The target was a bacterial DUF4298 domain-containing protein.

Target sequence: MQTNTSTAERLHALAELYEQGQASDLMNRTLDKLLHHEAEQSQAQLNQLEADLAEFEHQYNLSSTEFYRQYQAGQMGDDMDYVEWASLVRMADNLKKRLRLLSGEASE

Starting nanobody, numbered sequentially along the chain: QLQLVESGGGLVQAGGSMRLSCAASGTIMTYSVGWHRQAPGKQRELVAKILDEMIYYDDSVKGRFTISRDNTKNTVYLQMNSLKVEDTAVYYCAAYRRFKKEWDYWGQGTQVTVSS

Computed backbone of the complex, before any changes:
Amino acid sequence: MQTNTSTAERLHALAELYEQGQASDLMNRTLDKLLHHEAEQSQAQLNQLEADLAEFEHQYNLSSTEFYRQYQAGQMGDDMDYVEWASLVRMADNLKKRLRLLSGEASE
Amino acid sequence: QLQLVESGGGLVQAGGSMRLSCAASGTIMTYSVGWHRQAPGKQRELVAKILDEMIYYDDSVKGRFTISRDNTKNTVYLQMNSLKVEDTAVYYCAAYRRFKKEWDYWGQGTQVTVSS
Repeated sequence: MQTNTSTAERLHALAELYEQGQASDLMNRTLDKLLHHEAEQSQAQLNQLEADLAEFEHQYNLSSTEFYRQYQAGQMGDDMDYVEWASLVRMADNLKKRLRLLSGEASE
Repeated sequence: QLQLVESGGGLVQAGGSMRLSCAASGTIMTYSVGWHRQAPGKQRELVAKILDEMIYYDDSVKGRFTISRDNTKNTVYLQMNSLKVEDTAVYYCAAYRRFKKEWDYWGQGTQVTVSS
């Protein structure tokens, strides 16, 4: 029989242990290493995406922020480059959000 | 080094269905991943590719093939329906980043044979 407790529920229980001051030194070191590793991987992926975005920005002489605003407003054509560019913008934004969560920073 | 391994090929009758899997040794989230095929005596050709929400299909497979990705398993799938004898080929998984001129990583291929 599989456990009825999801990974997310297990992590919530772990957070309660921290709030009650019951976390061990081993738990702290292990979580720190895990979060650092995840952040390093996400940052490497973001660096790759930012290089690809820079190539689009150079090619079209347009910032990705302004491109995406126009794309969402339906003001760009149907070129496949724009679909790919938009995909990279969304992926980079998601990685930035992931990095903020992994660093423990509040969303701003 | 990203490594790609295809599976799921084999023999199937025309009109049948088959799903190919491409398992990656690491994250493929930031890569374009594509399925290519090479029929005997022909050049390798792109069949489908996926990058986030962007999906491309060759005209010869539109409506019959579906590409999808599971990022938690680092796996890309190609669901092939309504198979035809002309779909017979070795199918290869490949991955690249947008501004490289060549596909960076290739699997070893899986044979798909469609019998009449």

All structures and binding effects here came from computation rather than measurement.

## Step 1: T27->Y

The T27->Y variant was predicted to bind less avidly than the starting design, which remained the reference. In CDR1, T27 had rested against target Q45 and hydrogen-bonded to it. Tyrosine could not be placed reliably, but its bulk may have disrupted that close polar contact.

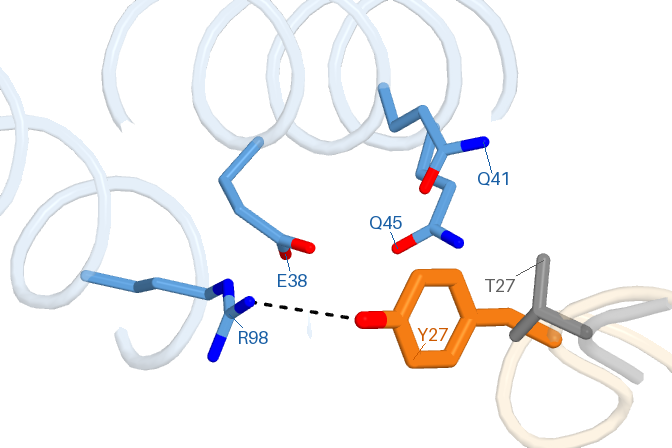
T27->Y, with the old side chain in gray, the new one in orange and target E38, Q41, Q45 and R98 in blue. Throughout, dashed lines are the polar contacts of just the one model drawn; a bond that most other predictions lack is treated as absent in the text.

## Step 2: R98->E

As far as predicted binding went, R98->E in the binder's CDR3 was detrimental. The arginine had lain against target F56 and formed salt bridges with D81 and E84. Glutamate's position was uncertain, though repulsion from those acidic residues was a plausible cause.

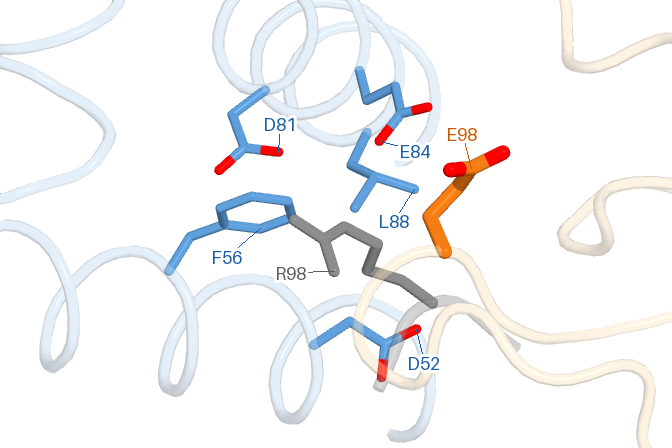
R98->E near target F56, D81 and E84.

## Step 3: R98->V

With R98->V, the binder's modelled hold on the target was essentially unchanged, and the reference kept arginine. Valine lost the salt bridges but still touched target F56 and E84, and added L88. Binder K49 and Y96 picked up polar contacts with target E84, while binder L51 reached target S87, which may have offset the loss.

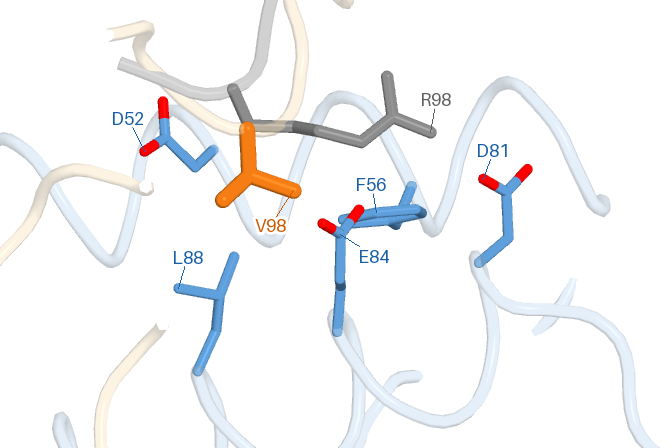
R98->V near target F56, D81, E84 and L88.

## Step 4: R97->Y

The R97->Y variant's engagement with the target was predicted to fade sharply. This CDR3 arginine had leaned on target Q48, hydrogen-bonded to its backbone and formed a salt bridge with target D52. Tyrosine had no dependable placement, and a neutral ring could not have reproduced the charge pairing.

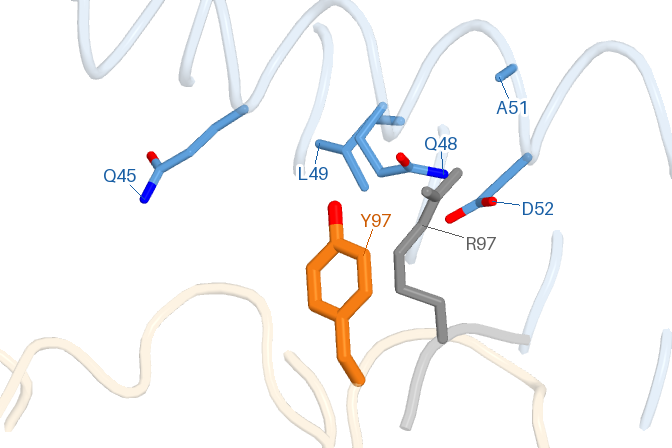
R97->Y beside target Q48 and D52.

## Step 5: M54->I

In the prediction, the M54->I variant engaged the target less strongly than the reference did. M54 in CDR2 had nestled against target M80 and V83. Isoleucine's contacts were unresolved; although also hydrophobic, it may have lacked the reach and flexibility to fit there.

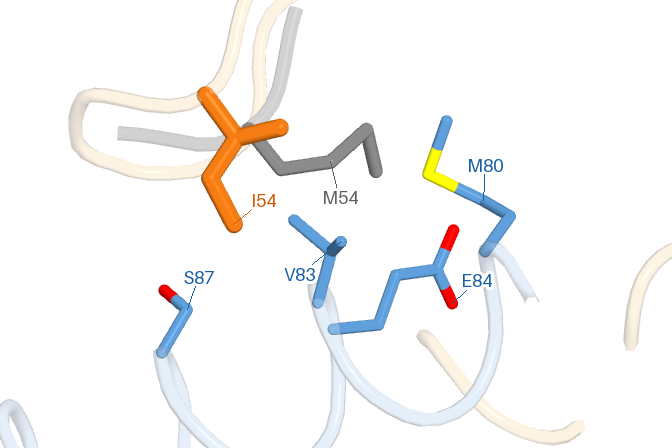
M54->I with target M80, V83, E84 and S87.

## Step 6: M54->Y

Upon M54->Y, the complex was expected to form less readily. No trustworthy arrangement emerged to replace methionine's contacts with target M80 and V83. A rigid ring perhaps followed that surface less well than a slender chain.

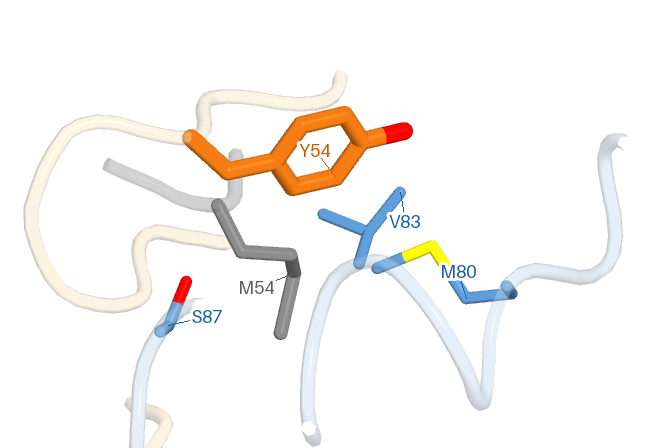
M54->Y with target M80, V83 and S87.

## Step 7: L51->Y

The L51->Y variant was computed to bind less avidly than the reference. This CDR2 leucine had sat against target E84 and M91. Tyrosine may have been too large for the space, although its orientation remained unclear.

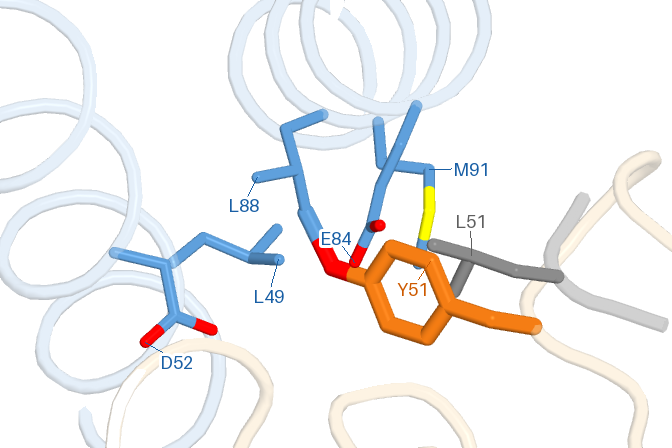
L51->Y near target E84, L88 and M91.

## Step 8: E53->D

For modelled binding, E53->D was detrimental. E53 in CDR2 had formed a salt bridge with target R90. Aspartate kept the charge on a chain one carbon shorter, so lost reach was a possible explanation, with no reliable geometry to confirm it.

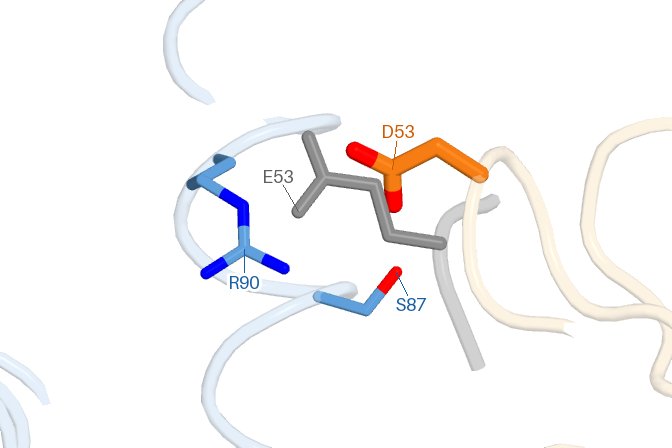
E53->D beside target S87 and R90.

## Step 9: T30->K

With T30->K, the binder's predicted hold loosened greatly. T30 in CDR1 had fitted against target Q45 and L49 while hydrogen-bonding to Q48. Lysine could not be located with confidence, but a long, charged chain probably suited this compact site poorly.

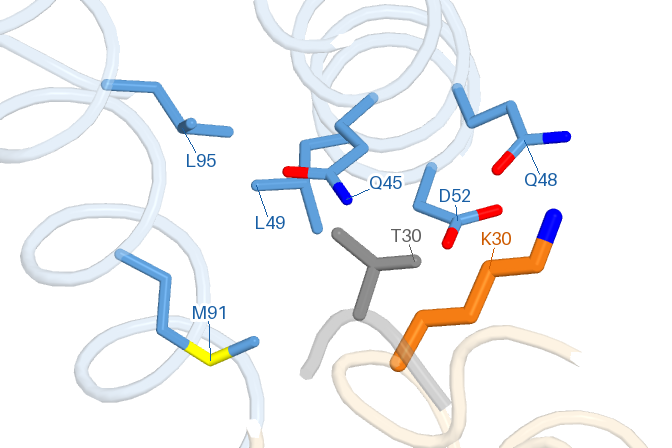
T30->K near target Q45, Q48 and L49.

## Step 10: F99->V

The F99->V variant's engagement was predicted to intensify, and it became the reference. The CDR3 phenylalanine had lain across target D52, E55 and F56. V99 gave up that packing and made a backbone hydrogen bond to target D52.

Binder R97 and R98 also settled against target D52, and binder L51 reached target S87, although R98 lost its packing against target E84. Removing the ring may have let the loop seat more comfortably.

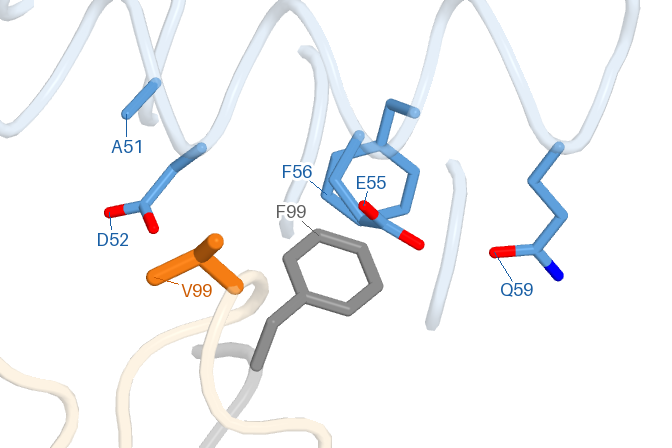
F99->V with target D52, E55 and F56.

## Step 11: K49->E

As modelled, the K49->E variant engaged the target far less strongly than the new reference did. K49 in CDR2 had only grazed target M80, and glutamate's placement was uncertain, so direct contacts did not explain the drop. Reversing a charge near an acidic target surface may have contributed.

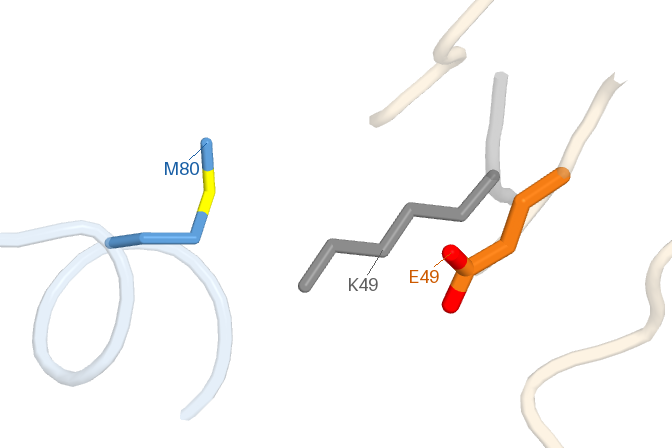
K49->E beside target M80.

## Step 12: M54->L

Upon M54->L, the complex was predicted to form much less readily. In this reference, methionine touched target M80, V83 and E84, whereas leucine found no well-defined position. Together with isoleucine and tyrosine, this suggested that the site preferred methionine's unbranched shape, and that hydrophobicity alone was insufficient.

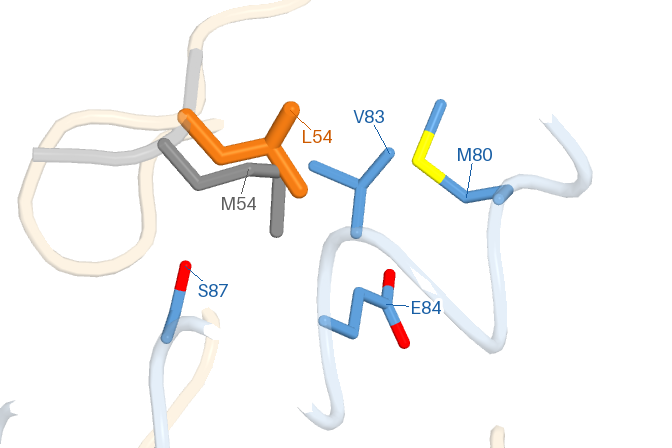
M54->L with target M80, V83, E84 and S87.

## Step 13: R97->P

The R97->P variant was expected to bind far less avidly than the reference. Proline, whose contacts could not be assigned, lacked the group that had bonded to the target's Q48 backbone and D52 carboxylate. It may also have strained the loop, but the similar result with tyrosine pointed to the loss of arginine itself.

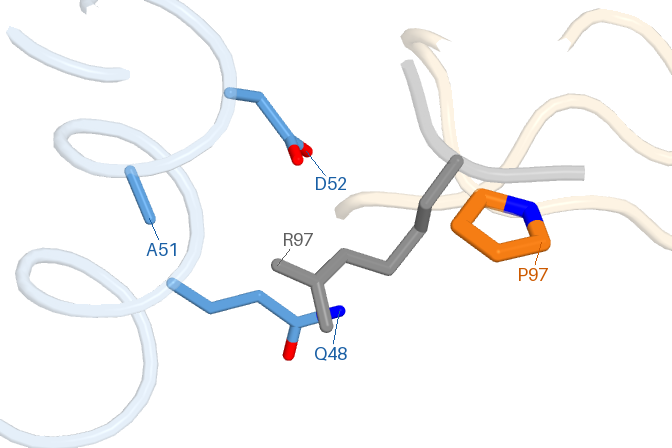
R97->P near target Q48, A51 and D52.

## Step 14: D52->L

In terms of computed binding, D52->L in the binder's CDR2 was detrimental. Leucine kept aspartate's contact with target M91 and added S87, while binder M29 also reached M91. However, binder L51 lost both of those target residues, and binder R98 lost its salt bridge to target E84. The new leucine seemed to gain its contacts at its neighbour's expense.

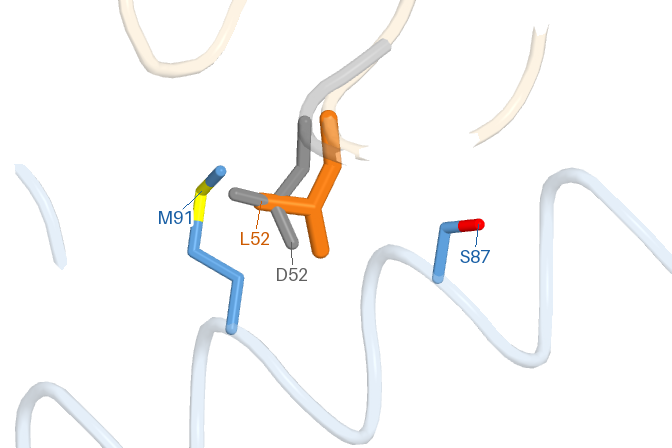
Binder D52->L beside target S87 and M91.

## Step 15: K101->Y

With K101->Y, the binder's modelled hold loosened. This CDR3 lysine had lain against target E55 and formed a salt bridge with it. Tyrosine stayed in contact but offered a hydrogen bond instead, probably a poorer match for the carboxylate than a positive charge.

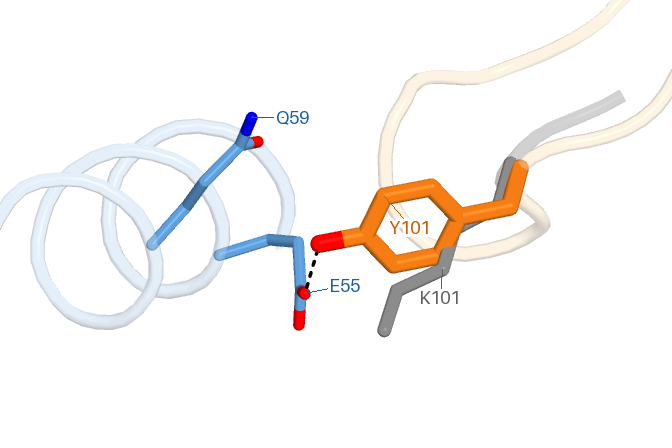
K101->Y near target E55 and Q59.

## Step 16: R98->G

The R98->G variant's engagement was computed to intensify, so this swap joined F99->V in the reference. Arginine had contacted target D52, E55 and F56 and paired with D81 and E84, whereas glycine merely brushed D52, E55 and F56.

Next door, binder V99 moved its backbone hydrogen bond from target D52 to E55 and came to rest against E55 and F56. Binder K101 let go of target E55. Since valine at 98 had been neutral, glycine's tiny size or backbone freedom may have allowed this rearrangement, though valine had been tested with F99 still present.

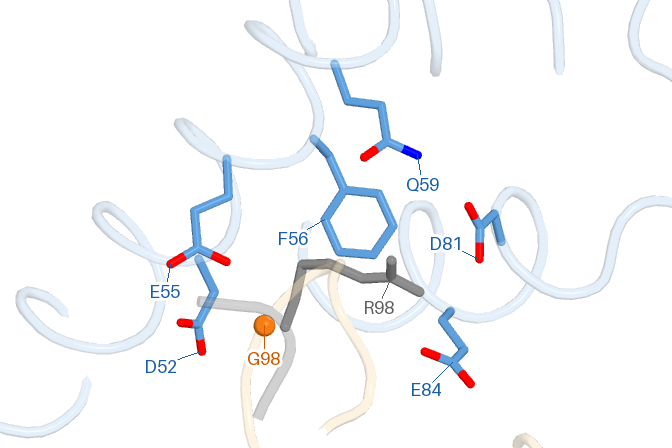
R98->G with target D52, E55, F56, D81 and E84.

## Step 17: M29->Y

In the prediction, the M29->Y variant engaged the target more strongly than the reference did, and the swap was kept. M29 in CDR1 had touched target Q45 and L95. Tyrosine preserved those contacts and added target M91, so its broad ring probably covered more of this largely hydrophobic patch.

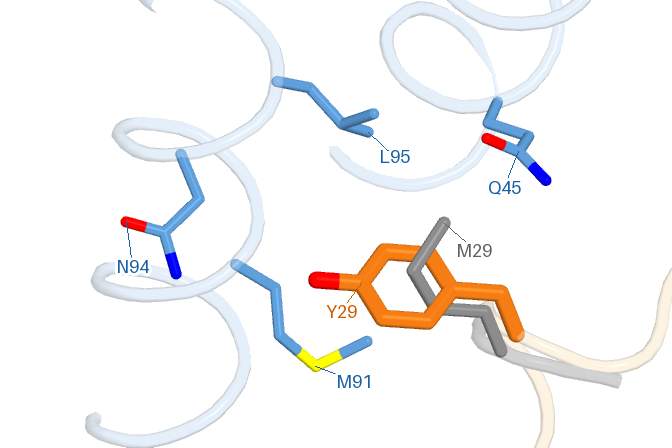
M29->Y near target Q45, M91, N94 and L95.

## The final design and what the predictions favored

The best design combined M29->Y, R98->G and F99->V: QLQLVESGGGLVQAGGSMRLSCAASGTIYTYSVGWHRQAPGKQRELVAKILDEMIYYDDSVKGRFTISRDNTKNTVYLQMNSLKVEDTAVYYCAAYRGVKKEWDYWGQGTQVTVSS

It was predicted to bind far better than the start, with moderate confidence in the modelled interface.

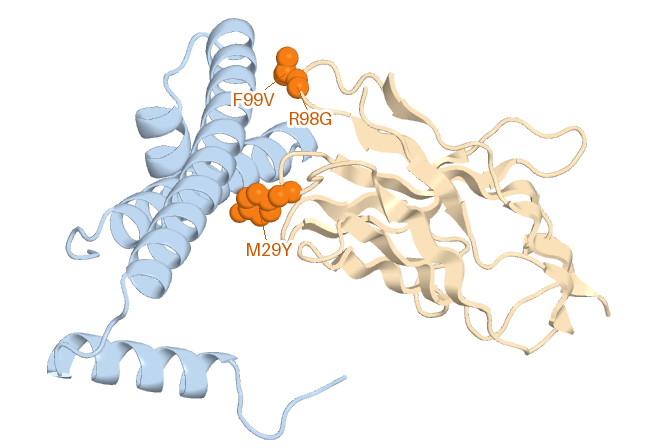
The whole final complex, with the target in pale blue, the binder in pale orange and side chains that differ from the start as orange spheres.

On this helical site, the predictions favored well-fitted packing alongside positive charges facing acidic residues. In CDR1, that meant small polar threonines at 27 and 30 for target Q45 and Q48, and tyrosine at 29 over target M91 and L95. In CDR2, it meant leucine at 51 against target E84, S87, L88 and M91, and flexible methionine at 54 against target M80 and V83. Binder K49, D52 and E53 each outperformed the one alternative tried, although K49 and E53 made no clear contact in the final complex.

In CDR3, the favored arrangement had arginine at 97 for target Q48 and D52, glycine at 98, and a compact valine at 99 against target E55, F56 and Q59. Binder K101 ended up paired with target D81 and E84, and binder Y96, which was never varied, hydrogen-bonded to E84.

The predictions argued against glutamate at binder position 49 or 98, tyrosine at 27, 51 or 101, lysine at 30, leucine at 52, aspartate at 53, and every tested replacement of M54 or R97.